# Reading a nanobody interface, edit by edit

The target is CDGSH iron-sulfur domain-containing protein 3, mitochondrial-like, from Eumetazoa, possibly just one domain of it.

Target sequence: MTSLLVKAVRQSRAQLPVIRVVRGFCSPLVAAKAPMQVELKADKKYSWCSCGRSKKQPFCDGSHKGSGMSPHRFRLEEEIPEAFLCCCKQTSTPPFCDGTHATEKVQSAEIGKPL

Starting nanobody (VHH) sequence: EVQVVESGGGLVQPGGSLRLSCAASGFSRTYRILTIGWYRQAPGNQHERVAIIFANGYAEYPDSVKGRFTISRDNAKNTGYLQMNSLKSEDTAVYYCATRYIRSGDFENLYWGQGTQVTVSS

A model of the two together, with the target as the first chain:
Amino acid sequence: MTSLLVKAVRQSRAQLPVIRVVRGFCSPLVAAKAPMQVELKADKKYSWCSCGRSKKQPFCDGSHKGSGMSPHRFRLEEEIPEAFLCCCKQTSTPPFCDGTHATEKVQSAEIGKPL
Amino acid sequence: EVQVVESGGGLVQPGGSLRLSCAASGFSRTYRILTIGWYRQAPGNQHERVAIIFANGYAEYPDSVKGRFTISRDNAKNTGYLQMNSLKSEDTAVYYCATRYIRSGDFENLYWGQGTQVTVSS
């Protein structure tokens, strides 16, 4: 039996992202046109790829260096068995998918290019 | 405290329709509902996601219900709806609403309701 049936109220940690240095208007590359469903573990540090260059989507592999962008780092108090992480890199709620990938603009975009 | 309450279940004949509601309340003004999902579980079966709707209104369905079920959301009321048409006996199950929330600058939490029974009997 899965853990999806009953959950206690959970509290996310409210922490502002680390101040990032932005040296220009770099647009994230569309890495994929659908989110990736992943299991996120409690008390594990994750780095979501914000730039779209990672070969290990949806997570950072260091390829953001030189792009002017930094990964979105996060940690959960409790696990999420089926989280949807953005891979189009156009979400309004990083690192989580908000459905932006399904828009005509993203669906018609070229993988590996900015929108 | 966040609460999720399903309603709208009941007994219906094959070919009939039901509309389920998922009302979410008790969160602070800094929370946003990211997704609303509907799941079902029949006796002897694993549970199955039957619909999910994202913040921008994009929805997905498995083949078993595609074309028959429609999920929608009213963000002003923090309420999701599942319109179930052309119901079949195999749709008989307890239906659960799951909501995922995000706070500005924070990460999502998952909340479930208590379930509502849908029975399709010939």

The site is mostly loops. The binder's CDR2 covers target strand residue F84, loop residues C97 to G99 and helical H101 and A102. CDR1 and CDR3 meet target T93 and F96, while framework residues Y39 and R49 hold target E82 by a hydrogen bond and a salt bridge.

Numbering is sequential along each chain and follows no antibody scheme. All structures and binding effects here are computed predictions, not measurements. Each candidate edits the current lead, initially the starting nanobody.

## 1. F54T/R100N

Binder F54, in CDR2, rests against target F84 and C97 to G99; R100, in CDR3, hydrogen-bonds to the backbone of target E82. With this pair included, the binder is predicted to fall far short of the current lead. No reliable pose emerges, and neither edit can be blamed alone.

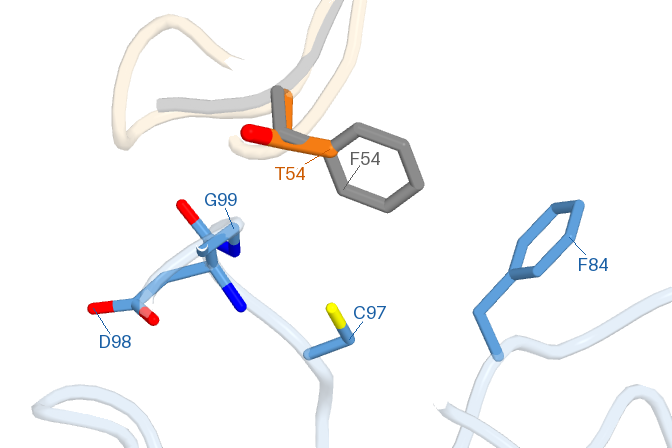
F54T is overlaid on the earlier pose near target F84 and C97 to G99, with the old side chain gray, the new orange and the target blue. These views use one predicted model apiece and draw its polar contacts as dashes; the text follows the consensus of the predictions, so the two can differ.

## 2. Y58L/N109Y

Binder Y58, in CDR2, lies against target H101 and A102, while N109, in CDR3, has no steady partner. Introducing both edits sharply lowers predicted affinity. The pose is uncertain, but losing the ring beside the helix may contribute.

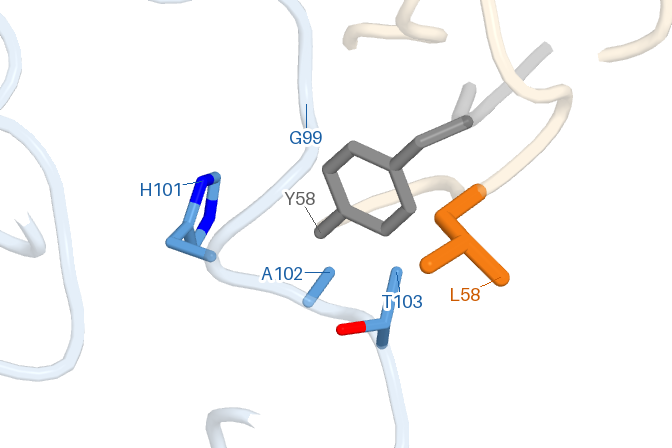
Y58L is shown with target H101 and A102.

## 3. F54K/E108Y

Binder F54 covers target F84 and C97 to G99, and E108, in CDR3, touches target I80 and F96. Modelled binding under these edits is severely impaired. The binder cannot be placed reliably; burying lysine's charge is one possible cost.

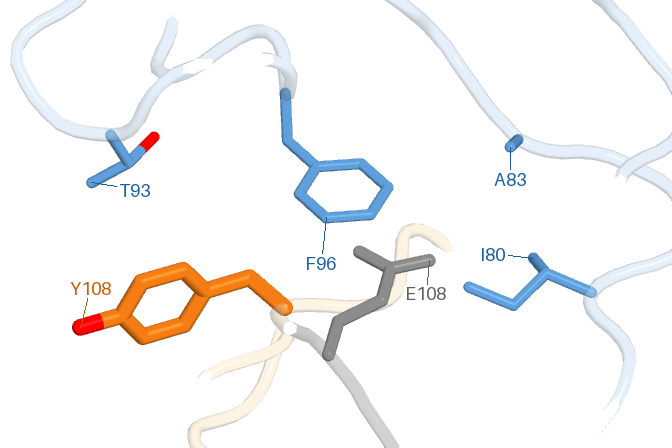
E108Y is shown with target I80 and F96.

## 4. Y58Q/F107L

Two binder rings are replaced: Y58, on the target helix, and CDR3's F107, on target F74 and L76. With both edits, computed binding comes out weaker than for the current lead. No dependable pose shows which loss matters.

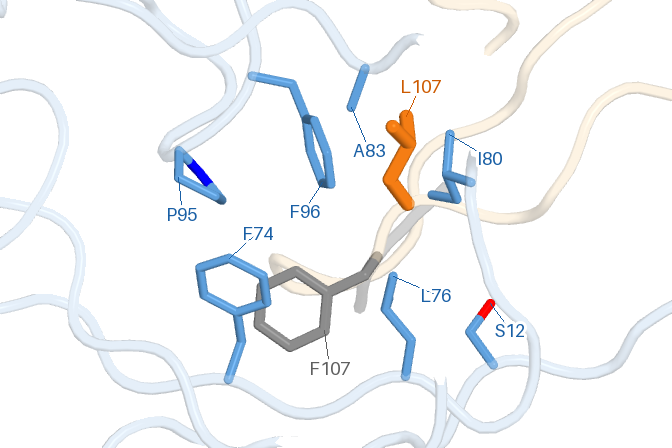
F107L is overlaid on the earlier pose near target F74 and L76.

## 5. Y58R/N109G

Binder Y58 contacts target H101 and A102, whereas N109 makes no lasting contact. Under this pair, predicted affinity goes down steeply. The pose is unresolved, and either the new charge or a more flexible CDR3 could be responsible.

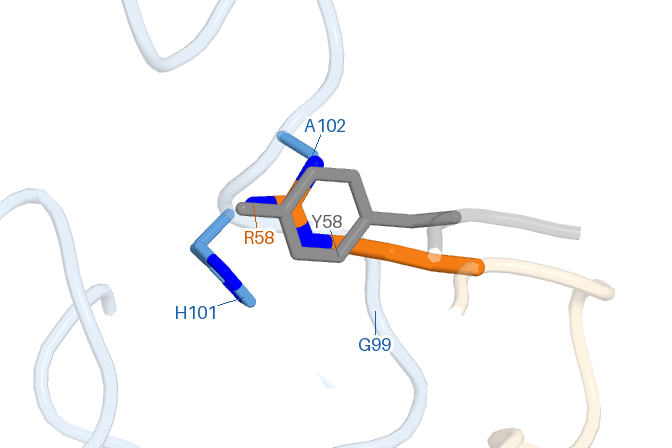
Y58R is shown with target G99, H101 and A102.

## 6. F107Y

This edit adds a hydroxyl to the binder ring lying on target F74 and L76. With it included, the binder is expected to track the current lead closely. Tyrosine only grazes target H72, F74 and L76, suggesting that close packing here is dispensable. The edit is not kept.

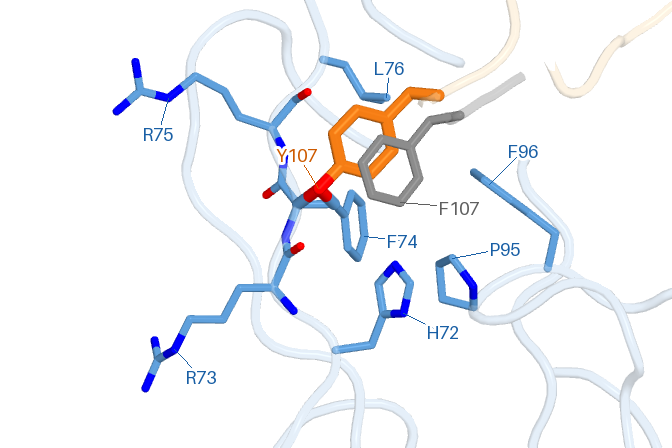
F107Y is shown with target H72, F74 and L76.

## 7. L34M/F107E

Binder L34, in CDR1, nestles against target T93, F96 and D98, and F107 against target F74 and L76. Introducing the pair lowers predicted affinity. Without a trustworthy pose, both the loss of leucine's branched shape and a charge near nonpolar residues remain possible causes.

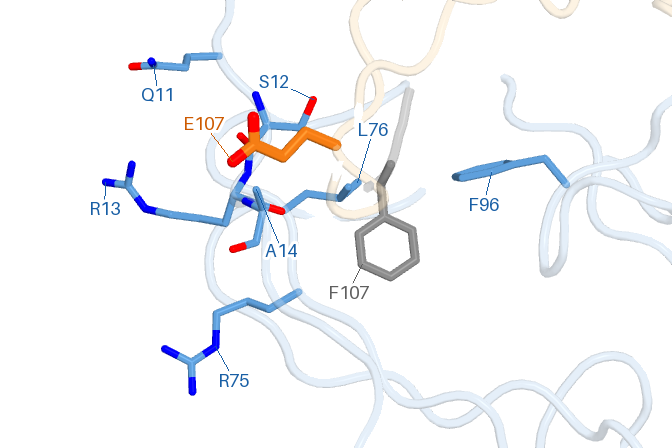
F107E is overlaid on the earlier pose near target R75, L76 and F96.

## 8. Y58R

Arginine now replaces the binder tyrosine on target H101 and A102 with no accompanying edit. Predicted binding is severely impaired, and no clear pose forms. This edit alone could explain candidate 5: a flexible, charged chain probably substitutes poorly for a flat ring against the helix.

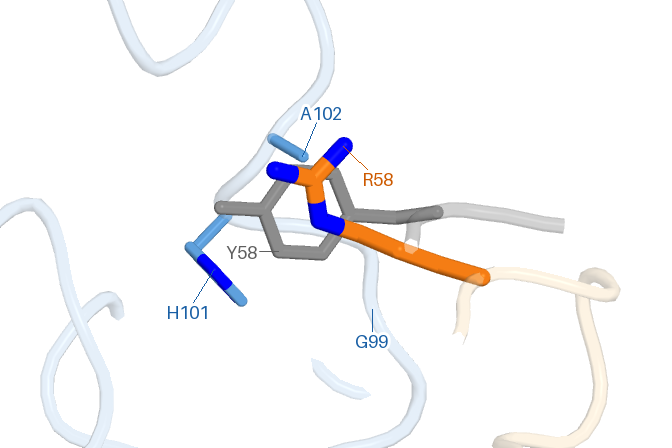
Y58R appears beside target G99, H101 and A102.

## 9. F107M/L110E

In CDR3, F107 meets target F74 and L76, while L110 has no stable contact. With these edits, modelled binding comes out about equal to the current lead, which stays. The binder shifts, M107 touches target L76 and E77, E110 remains free, and Y39 loses its hydrogen bond to target E82. Position 107 apparently needs no ring.

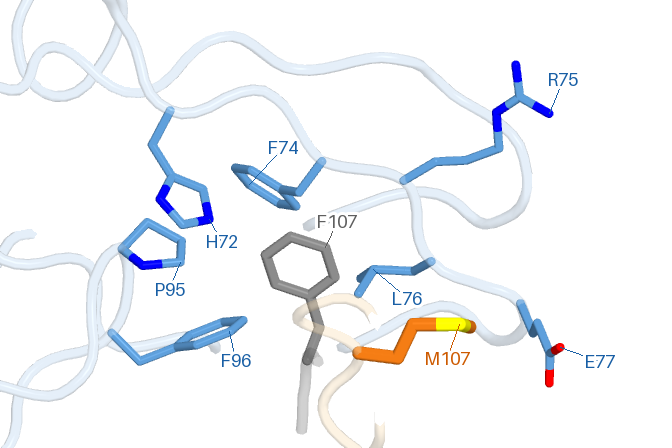
F107M is shown with target F74, L76 and E77.

## 10. F54Y/E108W

Both binder side chains grow: F54 beside target F84 and C97 to G99, and E108 beside target I80 and F96. Under this pair, predicted affinity goes down. Crowding at either position is plausible, though the pose is too uncertain to tell.

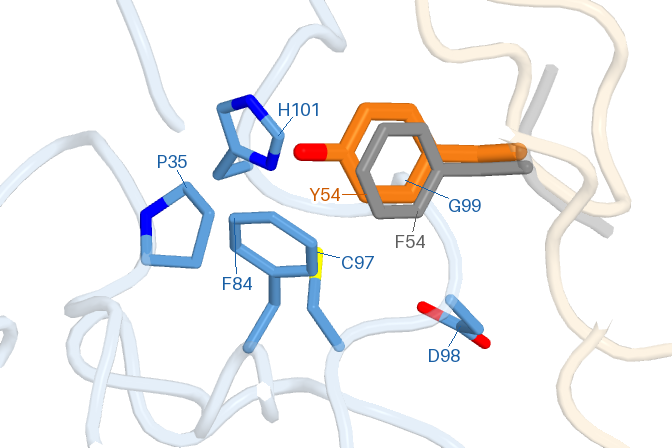
F54Y is shown with target F84 and C97 to G99.

## 11. G105P/D106S

Neither of these CDR3 residues touches the target consistently. With both edits, the binder is predicted to match the current lead, so neither is kept. In a shifted pose, P105 meets target H72, S106 brushes target R75 to E77, and F107 reaches E77. Binder I102 leaves target T93, perhaps cancelling those gains.

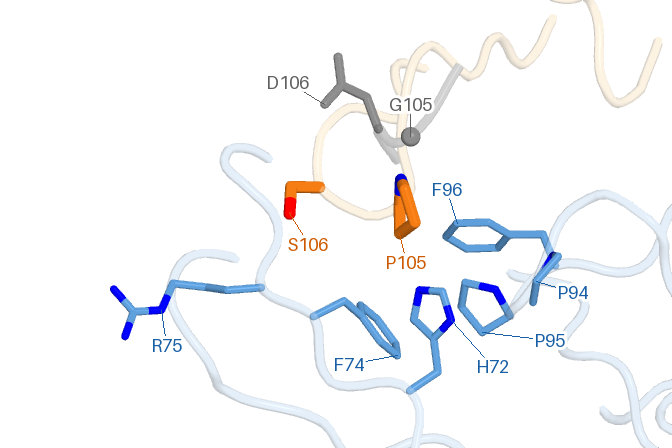
G105P/D106S is shown near target H72, F74 and R75, with the old binder overlaid on the new pose.

## 12. R100L/F107W

Binder R100 hydrogen-bonds to the backbone of target E82, and F107 lies on target F74 and L76. Introducing this pair raises predicted affinity, making it the current lead. The pose shifts, placing L100 against target F96 and W107 against target E77. Leucine plausibly suits that aromatic surface better than charged arginine, but the two edits' effects are not separated.

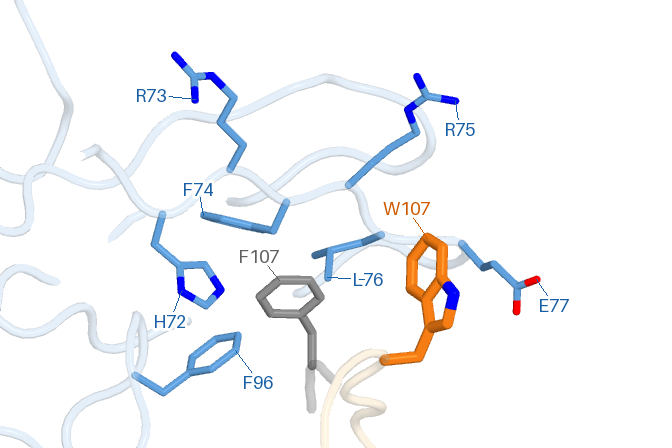
F107W is shown with target F74, L76 and E77.

## 13. I36V/W107Q

Binder I36, in CDR1, has no steady target partner; W107 touches target E77. Computed binding under these edits is preserved, and the lead is unchanged. As the binder moves, V36 stays out of contact, Q107 skims target S12, and L34 loses target D98. Tryptophan again seems optional, as phenylalanine did before it.

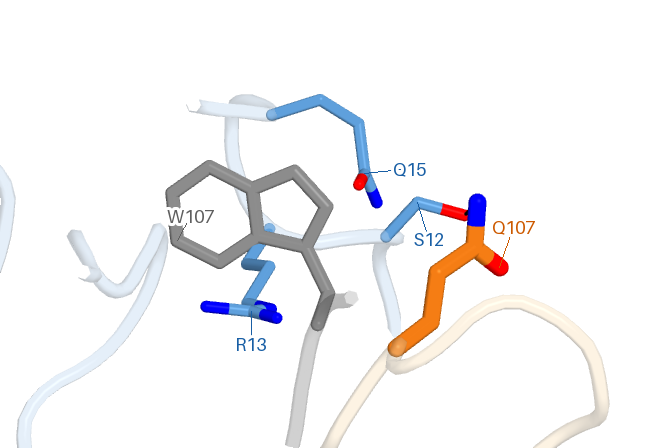
W107Q is shown near target S12, R13 and Q15, with the old binder overlaid on the new pose.

## 14. F54M/L100F

Binder F54 sits on target F84 and C97 to G99, and L100 on target F96. With this pair, predicted binding comes out weaker than for the current lead. M54 keeps the same partners and F100 adds target I80, but binder A55 loses target D98. The fit may be poorer at either edited position, despite similar contacts.

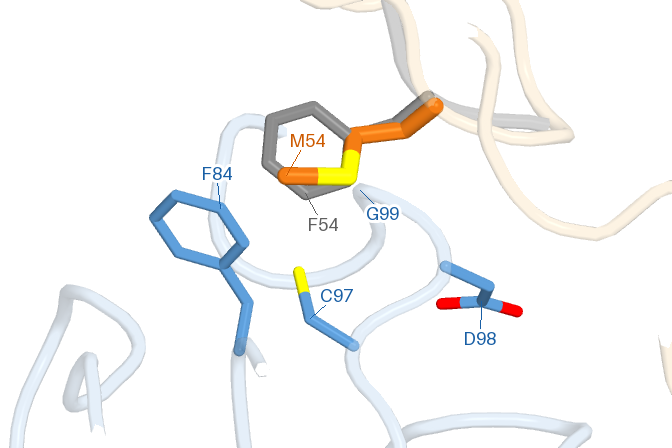
F54M is shown with target F84 and C97 to G99.

## 15. F54P/N56T

Binder F54 covers target F84 and C97 to G99, while N56 hydrogen-bonds to the backbones of target D98 and G99. Under these edits, predicted affinity drops steeply. No reliable pose remains; proline and branched threonine may distort the CDR2 shape that those bonds require.

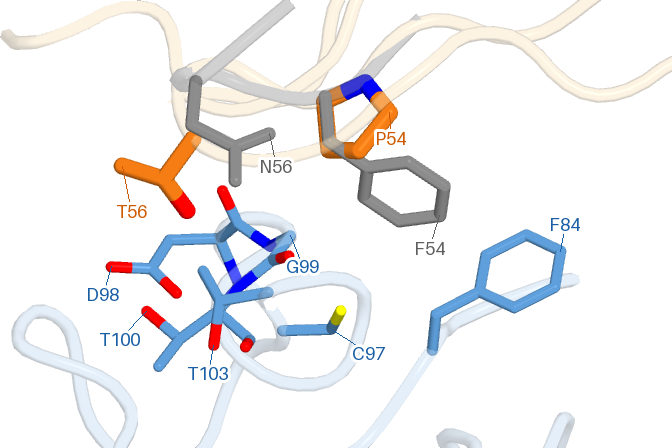
F54P/N56T is overlaid on the earlier pose near target F84, D98 and G99.

## 16. Y101L/N109R

Neither CDR3 residue holds a steady target contact. With both edits included, the binder is expected to outbind the current lead, and it takes over. L101 stays out of contact, while R109 forms a salt bridge with target E78. Binder E108 gains target L76, and W107 loses target E77. Charge pairing is a likely benefit, although Y101L may contribute indirectly.

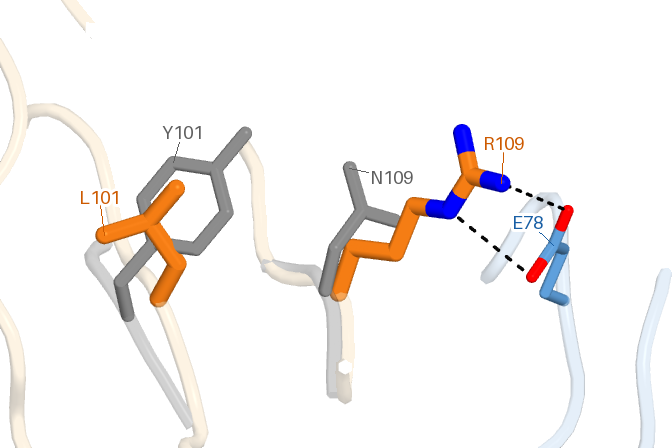
Y101L/N109R is shown with target E78.

## 17. F54I

This single edit removes the binder ring on target F84 and C97 to G99. Introducing it greatly lowers predicted affinity. I54 keeps the loop contacts but loses F84, and the pose shifts, breaking the hydrogen bonds from binder Y39 to target E82 and binder N56 to target D98. Hydrophobicity alone seems insufficient without phenylalanine's reach and shape.

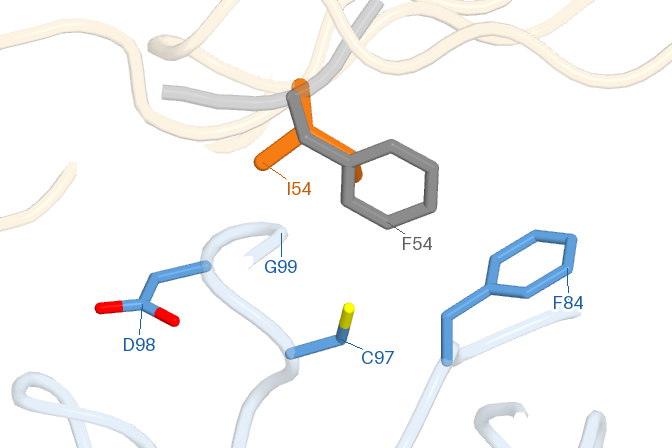
F54I is shown with target F84 and C97 to G99.

## 18. E108A

Binder E108 now lies against target L76 and F96. Modelled binding under E108A is improved, and this becomes the current lead. Alanine retains only F96. Removing a carboxylate from nonpolar surroundings probably saves the cost of stripping away its water.

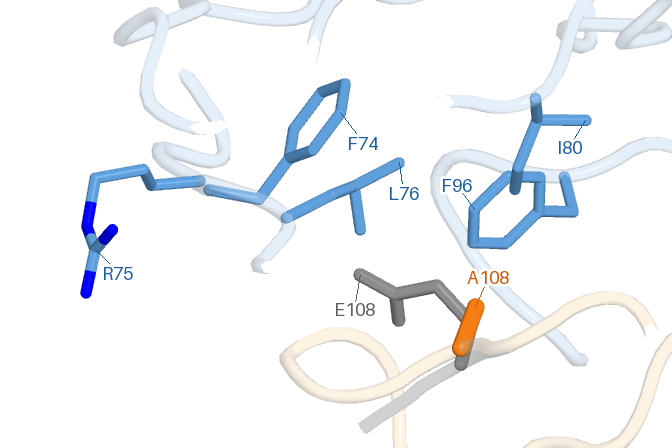
E108A is shown with target L76, I80 and F96.

## 19. G105A

Binder G105 lightly brushes target H72, F74, P94 and P95. With G105A, predicted binding comes out about equal to the current lead, which is retained. A105 rests on target H72, and binder D106 gains contact with target F74 and a hydrogen bond to R75's backbone. Binder R109 switches its salt bridge from target E78 to E77. These contacts do not explain the lack of gain.

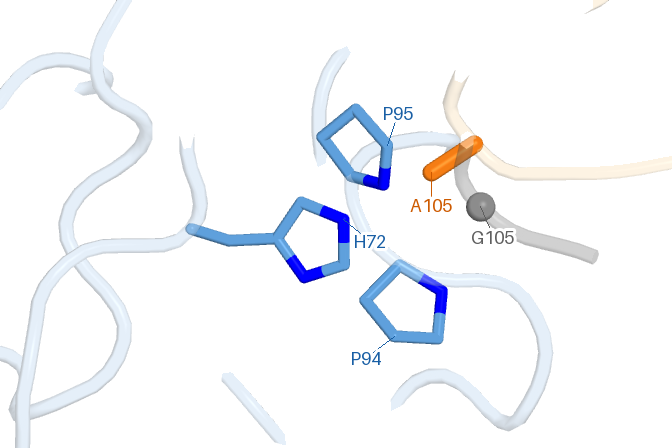
G105A is shown with target H72, P94 and P95.

## What this target wants from a binder

The best design carries R100L/Y101L/F107W/E108A/N109R and is predicted to bind far better than the start.

Final sequence: EVQVVESGGGLVQPGGSLRLSCAASGFSRTYRILTIGWYRQAPGNQHERVAIIFANGYAEYPDSVKGRFTISRDNAKNTGYLQMNSLKSEDTAVYYCATLLIRSGDWARLYWGQGTQVTVSS

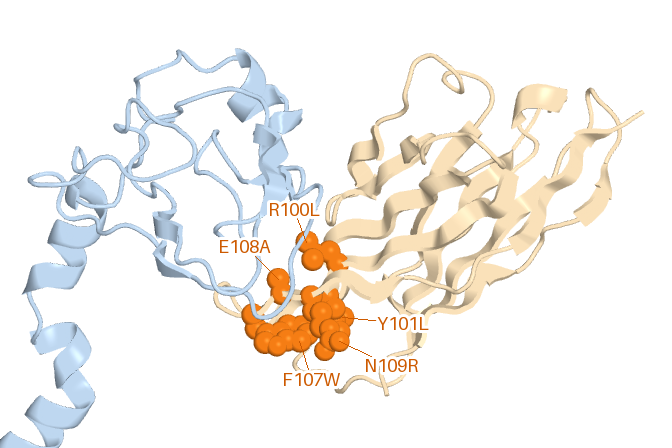
The final complex shows the target in pale blue, the binder in pale orange and the changed side chains as orange spheres.

The predictions favor an intact CDR2: phenylalanine at 54 spanning target F84 and C97 to G99, asparagine at 56 bonding to that loop's backbone, and tyrosine at 58 against the helix. Around this core, binder Y39 and R49 hold target E82, and L34 covers target T93, F96 and D98.

In CDR3, they favor leucine at 100 and a small, uncharged alanine at 108 beside target F96, plus arginine at 109 near target E78. Of these, only the alanine is tested alone. Binder positions 105 and 107 appear tolerant, and W107 ends without a steady contact.

The predictions argue against replacing binder F54 or Y58, or leaving an acid at 108. Large rings at 108 also look unpromising, though they appear only alongside F54 edits.